# Study questions on a minibinder for the COQ10 START domain-containing protein

The target is the coenzyme Q-binding protein COQ10 START domain-containing protein, from an unclassified member of the Nitrospirota.

Target sequence: MRATGTLHLPAPPSVVHQVLTDYAKWPELFGVSMRLAHVERQGDRVVTDLYLSHPMLVGESRLLCENRELPGGGLVTSLLAGDFRRYRRTWRLVQDGNEGLTRAEFELLVEVDTWAPDWLMALELRRQLEKHFRILREQVGERLQSH

Starting binder, the first incumbent: MKEEIRRELEAAFEIIRRYPELNPLWRVVVPQNPNDPGDLLEVRIYAGLDEDGEPRYYFYYAYNGETSFEPEFSSFDQFEKFALIFFEITIFNQ

Predicted starting complex, target first:
């Protein structure tokens, strides 16, 4: 299943990038229950070891990923190991005309074994992504005000 | 307005099911809040063929001109079910 989105954020790309790459706060950034077991940085590569809990997942699901921080702002998250068949998440940040604005482009490719049919998975994914986008907008606003 | 959207949606499904190779598209814009005329939901449903010549079905929606979500499906039945439930939640049962 593939999903895309575009957000217009009232903050510069550097602020949006800081929120997206604050890995310790990822359990608060996404609307799904998760625990961050490990984070390991090697330059612009960050490995995250996450465990997700959701009724449509069989038990606690591991998502071990490589995160490549992009030079222009943003992040590419790719699956290394775990209980998902496919996982890739991309945030690309572009200055939106003025220096204080960002157009954030989102893409998610996800395939997971589940009891749920695709239409139900798509409805739940919609709900989770809308939560994530709302939280991202709030945290960007909070960080900008503290800046 | 809801009955008209439902009839248009049904007609769009028939075209998308029969002729995905023609890249059919149906679009609707629906006010979400009578007290806020800028609170609009835009929905597009469309189809095409992938590189193997197989149908792919797309559901796009955006609030206030922002793209929020665009799931894609390889099964018309799964696509139709998602779309009907989306419309019931967001438009028909408000």

Nothing here was measured in a laboratory: the structures and the effects on binding are all computational predictions.

## E72->D/Q78->M

How does the double mutation E72->D/Q78->M, made on the starting binder, change affinity for the target?

Prediction: It probably lowers it, and by a large margin, so the starting binder stays the incumbent. In that binder, E72 on strand 4 forms a salt bridge with target R2, while the side chain of Q78 on helix 2 hydrogen-bonds to the backbone of target D118 and W119. The variant has no reliably modelled pose, so its new contacts cannot be read. Methionine cannot replace the hydrogen bonds of glutamine's amide, which may contribute. Aspartate keeps the negative charge on a shorter side chain. The two mutations came together, so the loss cannot be assigned to either.

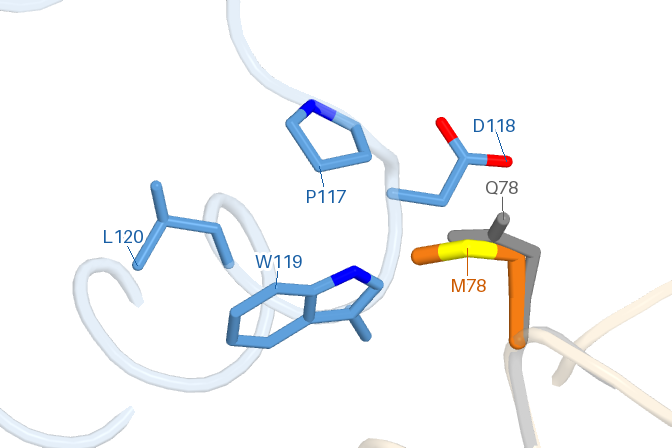
Q78->M laid onto the earlier design's pose, near target P117, D118, W119 and L120, with the old side chain gray, the new one orange and the target's residues blue. The close-ups each come from a single predicted structure, whose polar contacts are dashed; the text follows the consensus of the predictions, so the two can differ.

## P71->W

Does the P71->W variant bind the target less or more avidly than the incumbent?

Prediction: More avidly, and by a large margin; it becomes the incumbent. P71, on strand 4, only grazes target R2. W71 reaches across target A3, A122, L125, R126 and L129, a largely apolar patch between a strand and a helix. A big aromatic side chain plausibly suits that surface far better than a small proline. The surroundings shift too: binder E66 gives up its salt bridge with target R137 and pairs backbone to backbone with H8, T67 gains contact with L7 and a hydrogen bond to R137, and F69 lets go of A3 and L125.

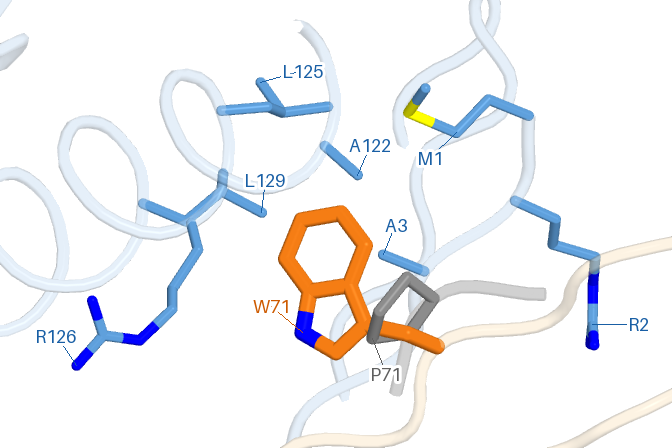
P71->W beside target M1, R2, A3, A122, L125, R126 and L129.

## Q78->W

What's the verdict on Q78->W, added to the incumbent?

Prediction: Unfavourable, with weaker binding expected, so the incumbent stays. Q78 on helix 2 touches target D118 and hydrogen-bonds through its side chain to the backbone of D118 and W119. W78 lies against both residues but makes neither hydrogen bond. Binder F82 also picks up contact with target R126. The likely reading is that extra aromatic surface does not repay the lost polar contacts. Here the mutation stands alone, so the result belongs to this position.

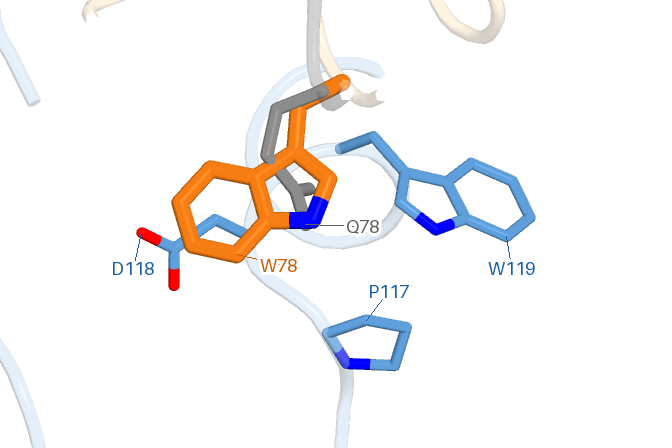
Q78->W beside target P117, D118 and W119.

## F82->Y

Suppose a supervisor asks for a check: is the F82->Y version a better binder than the incumbent?

Prediction: No, they're about on par, and the incumbent is kept. F82, on helix 2, rests against target A122 and L123, and Y82 does the same. Tyrosine keeps the aromatic ring and adds a hydroxyl, which finds no listed partner on the target. Retaining the ring probably explains why so little changes.

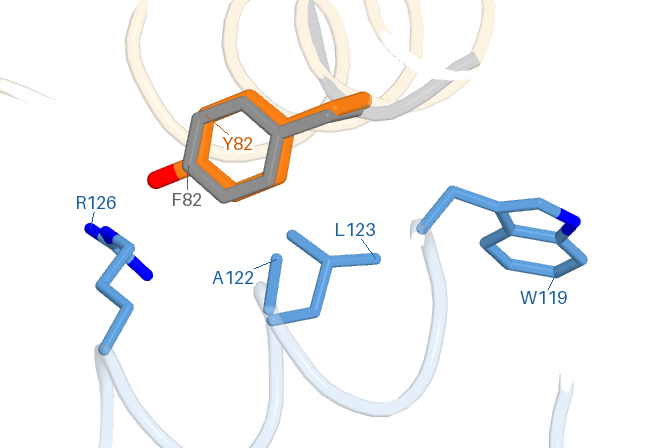
F82->Y beside target W119, A122, L123 and R126.

## Y63->L/F69->V

What would you expect Y63->L/F69->V to do to the strength of binding, if anything?

Prediction: Probably next to nothing; the incumbent stays. Y63 on strand 3 contacts and hydrogen-bonds to target E130, whereas L63 has no lasting contact. F69 on strand 4 sits against target L129, E130 and F133, while V69 only brushes A3, T4, G5 and F133. Binder Y61 also stops resting on E130, though the backbone of E66 gains a hydrogen bond to R137. On contacts alone one would expect a loss, so they do not explain the level result.

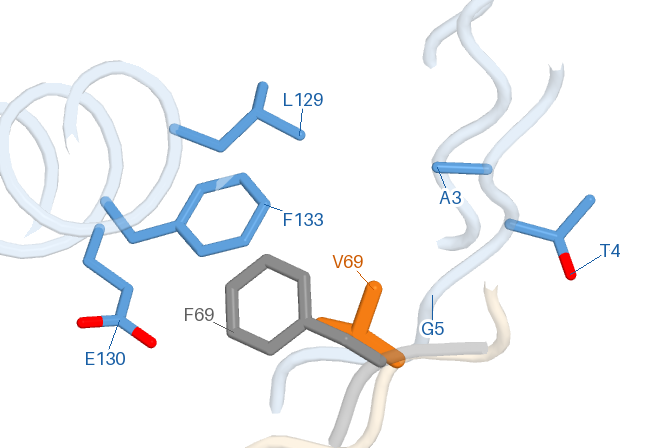
F69->V beside target A3, T4, G5, L129, E130 and F133.

## T67->V/T90->D

How does T67->V/T90->D change affinity for the target?

Prediction: It probably raises it, and the variant becomes the incumbent. T67 on strand 4 touches target L7 and F133 and hydrogen-bonds to R137. V67 keeps the two apolar neighbours but loses that hydrogen bond. On helix 2, T90 scarcely meets target R126, while D90 forms a salt bridge with it. Binder Y61 also gains a hydrogen bond to R126, and the backbone of G65 gains one to H8. Opposite charges at D90 and R126 offer a plausible reason for the gain, but the paired mutations leave the credit undivided.

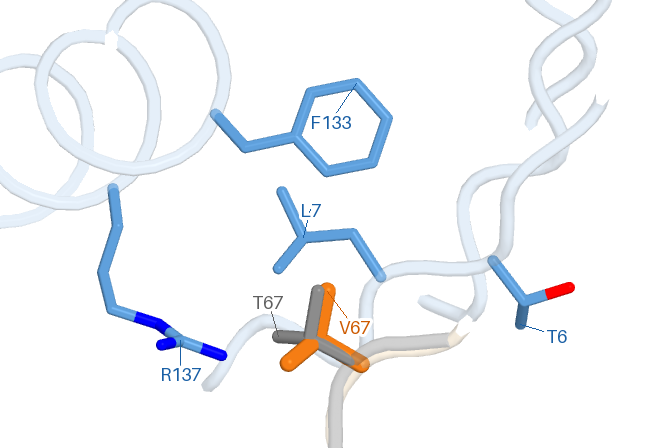
T67->V beside target T6, L7, F133 and R137.

## W71->F

Does the W71->F variant bind the target less or more avidly than the incumbent?

Prediction: More avidly, so F71 replaces W71 in the incumbent. W71 covers target M1, A3, A122, L125, R126 and L129. The smaller F71 keeps A3, A122, L125 and R126 but leaves M1 and L129, and the backbone of G65 loses its hydrogen bond to H8. The shorter contact list does not explain the improvement. A smaller ring may simply be easier to accommodate here, but that is only an inference.

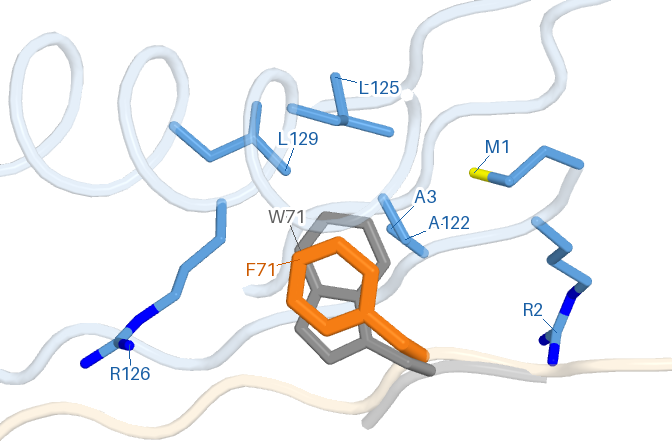
W71->F beside target M1, R2, A3, A122, L125, R126 and L129.

## Y61->W/V67->H

What's the verdict on Y61->W/V67->H?

Prediction: Neutral. Binding is expected to be about the same, and the incumbent stays. Y61 on strand 3 contacts target R126 and E130 and hydrogen-bonds to both. W61 keeps contact with R126 and the hydrogen bond to E130, but loses the one to R126. H67 touches L7 and F133, just as V67 does. Nearby, binder Y63 gains contact and a hydrogen bond with E130, and F71 reaches M1. These gains may offset the loss at position 61.

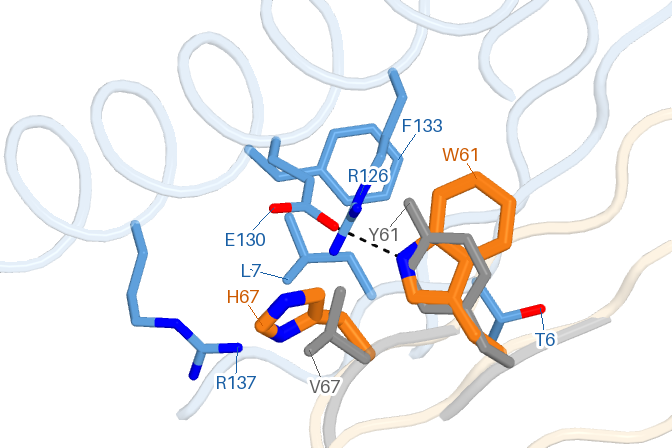
Y61->W/V67->H beside target T6, L7, R126, E130, F133 and R137.

## F71->L/Q78->F

A colleague would be grateful for a second opinion: is the F71->L/Q78->F version a better binder than the incumbent?

Prediction: No, it's expected to be a poorer binder, and the incumbent stays. F71 touches target A3, A122, L125 and R126; L71 keeps only A3. F78 lies against D118 and W119 but lacks the hydrogen bonds that Q78 makes to their backbone. Binder F82 gains contact with R126, while Y61 loses its hydrogen bond there. Losing an aromatic ring at 71 and an amide at 78 could each hurt. Q78->W was also unfavourable by itself, but that does not settle how the blame divides here.

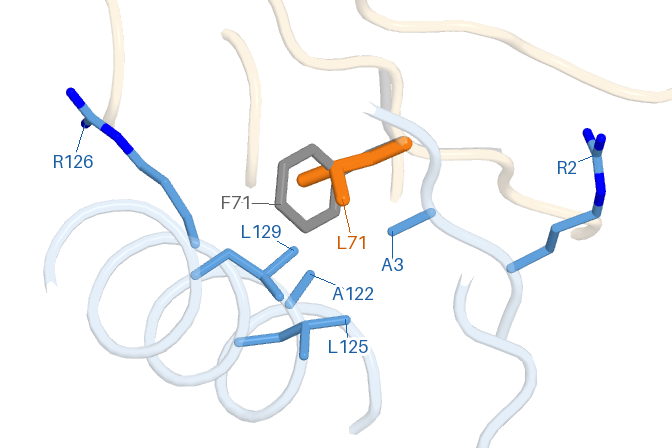
F71->L beside target R2, A3, A122, L125, R126 and L129.

## V67->Q

What would you expect V67->Q to do to the strength of binding, if anything?

Prediction: Probably nothing much; the incumbent is kept. V67 sits against target L7 and F133. Q67 retains both neighbours and adds a hydrogen bond to R137. That extra polar contact brings no clear predicted gain, perhaps because it is balanced by the cost of placing an amide beside apolar residues.

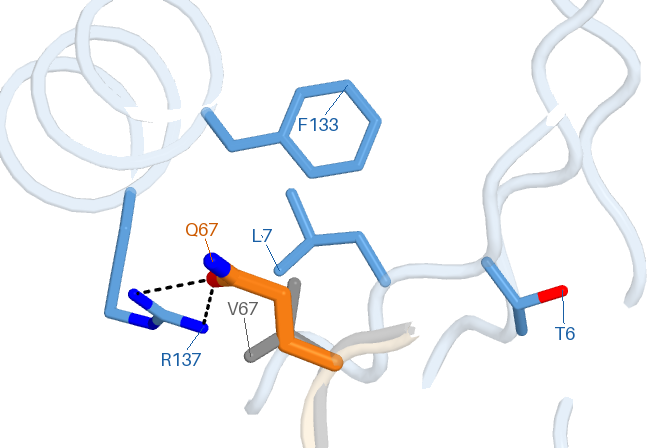
V67->Q beside target T6, L7, F133 and R137.

## E66->D/E72->S

How does E66->D/E72->S change affinity for the target?

Prediction: It probably leaves it about unchanged, and the incumbent stays. Both positions are on strand 4. D66 keeps the backbone pairing with target H8 and gains a salt bridge with R137. S72 keeps the backbone pairing with R2 but loses the salt bridge and side-chain contact that E72 makes there. One charged contact appears as another goes, which may be why the balance holds.

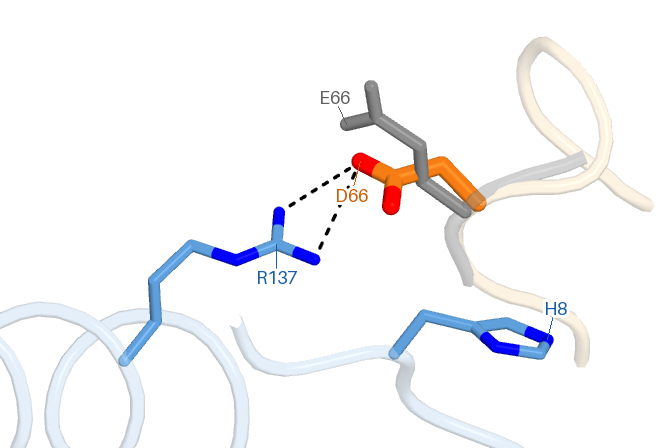
E66->D beside target H8 and R137.

## E70->A

Does the E70->A variant bind the target less or more avidly than the incumbent?

Prediction: About equally avidly, so the incumbent stays. E70, on strand 4, pairs with target T4 backbone to backbone, and A70 does the same. The glutamate side chain has no listed contact with the target, so removing it probably costs little.

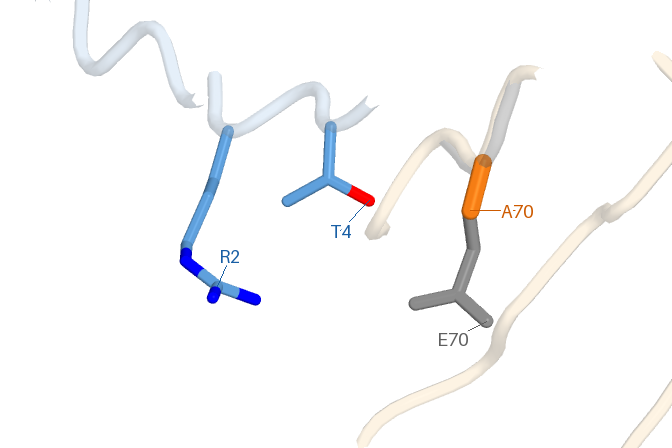
E70->A beside target R2 and T4.

## K81->R

What's the verdict on K81->R?

Prediction: Neutral. Binding is expected to be about the same, and the incumbent stays. K81 on helix 2 lies against target W119, as does R81. Both side chains are long and positively charged, which plausibly makes them interchangeable here.

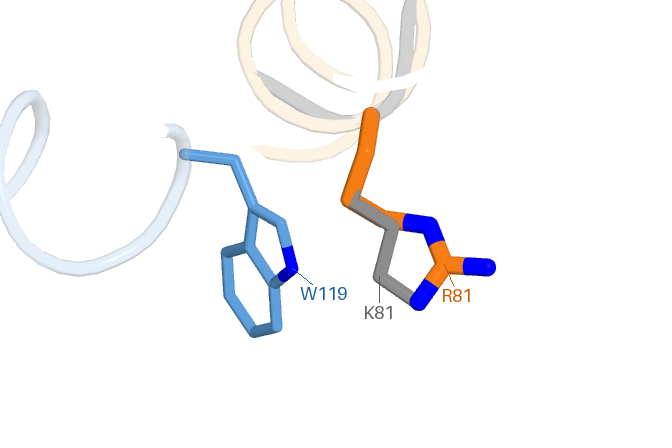
K81->R beside target W119.

## E70->G

Back to position 70 for another check: is the E70->G version a better binder than the incumbent?

Prediction: No, they're about on par, and the incumbent is kept. G70 preserves the backbone pairing with target T4, just as A70 did. With glutamate, alanine and glycine all predicted to perform alike, the backbone appears to matter here more than the side chain.

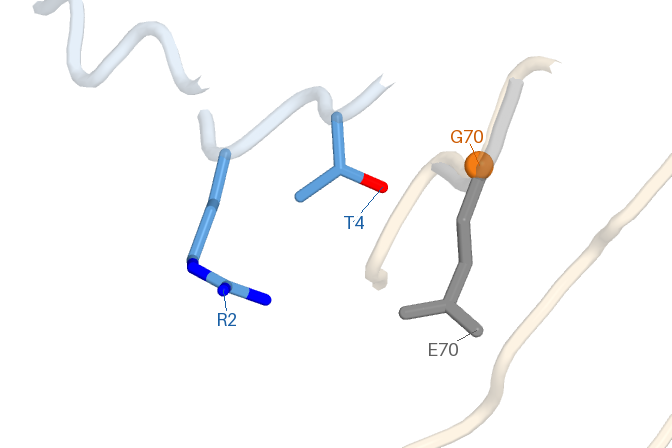
E70->G beside target R2 and T4.

## S68->Q/I85->Q

What would you expect S68->Q/I85->Q to do to the strength of binding, if anything?

Prediction: Probably weaken it; the incumbent stays. On strand 4, Q68 keeps the backbone pairing that S68 has with target T6 and adds side-chain contact. On helix 2, Q85 touches W119 and L123, as I85 does. The contact list therefore shows no loss. A polar amide may suit the apolar surroundings of position 85 less well than isoleucine, but the pairing leaves this unproven.

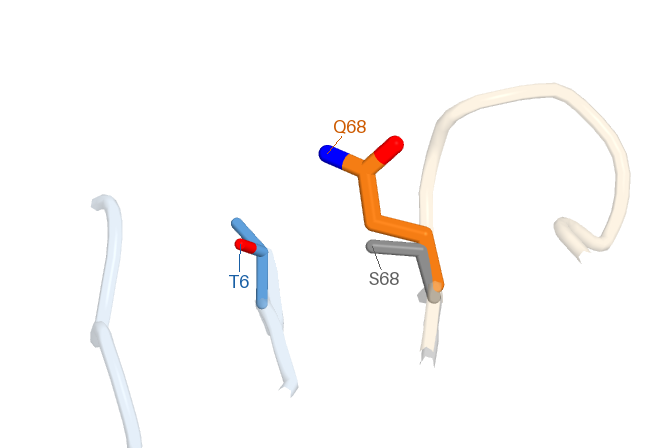
S68->Q beside target T6.

## F82->I/I85->M

How does F82->I/I85->M change affinity for the target?

Prediction: It probably lowers it, so the incumbent stays. F82 touches target A122 and L123; I82 touches W119 and A122 instead. M85 keeps I85's contacts with W119 and L123. Around them, binder F71 and F73 both lose A122, F86 gains A122 and L123, and Q78 exchanges its hydrogen bond to the backbone of D118 for another to that residue. Loss of the aromatic ring at 82 may contribute, but the two mutations cannot be separated.

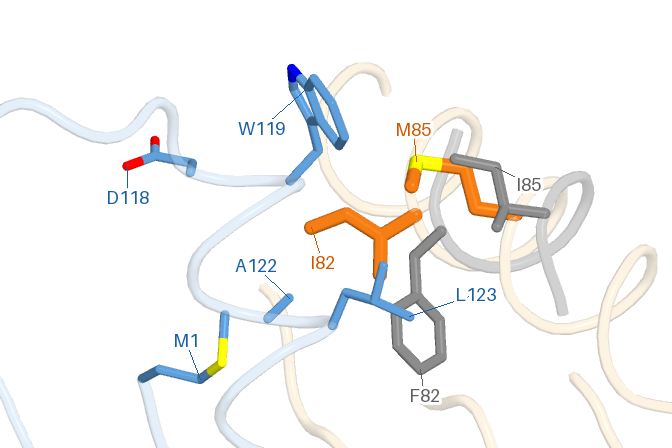
F82->I/I85->M beside target M1, D118, W119, A122 and L123.

## The overall best design

The best design is the incumbent that carries P71->F, T67->V and T90->D relative to the start. It is predicted to bind far more strongly than the starting binder, with a confidently modelled interface.

Final sequence: MKEEIRRELEAAFEIIRRYPELNPLWRVVVPQNPNDPGDLLEVRIYAGLDEDGEPRYYFYYAYNGEVSFEFEFSSFDQFEKFALIFFEIDIFNQ

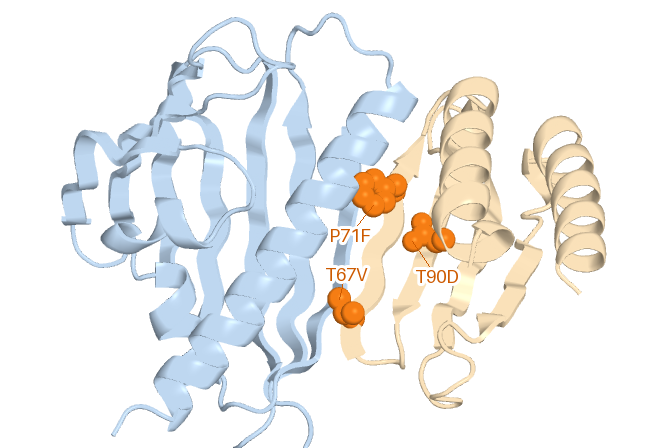
The whole final complex, with the target pale blue, the binder pale orange and the side chains that differ from the start shown as orange spheres.

## What this target wants from a binder

The predictions favor a binder strand that pairs with the target's R2–H8 strand while side chains from that strand and a helix cover the target's 118–137 helix. Position 71 matters most clearly: an aromatic side chain is favored, with phenylalanine ahead of tryptophan and both well ahead of proline. Leucine appeared only in a weaker pair.

Position 78 favors glutamine, whose side chain hydrogen-bonds to the backbone of target D118 and W119. Tryptophan alone is predicted to weaken binding; methionine and phenylalanine also fared badly, though in pairs. At 82, phenylalanine and tyrosine look equivalent. Isoleucine at 85 is the safe choice, since glutamine and methionine there both came in weaker pairs.

Aspartate at 90 can meet the positive charge of target R126, although its benefit was never separated from that of V67. Position 67 itself tolerates glutamine, and 81 accepts lysine or arginine. At 70 the backbone pairing seems to suffice.

What to avoid, then, is giving up the amide at 78 for a hydrophobic side chain, or the aromatic ring at 71. More contacts do not guarantee stronger predicted binding: W71 touches more of the target than F71, yet F71 is favored.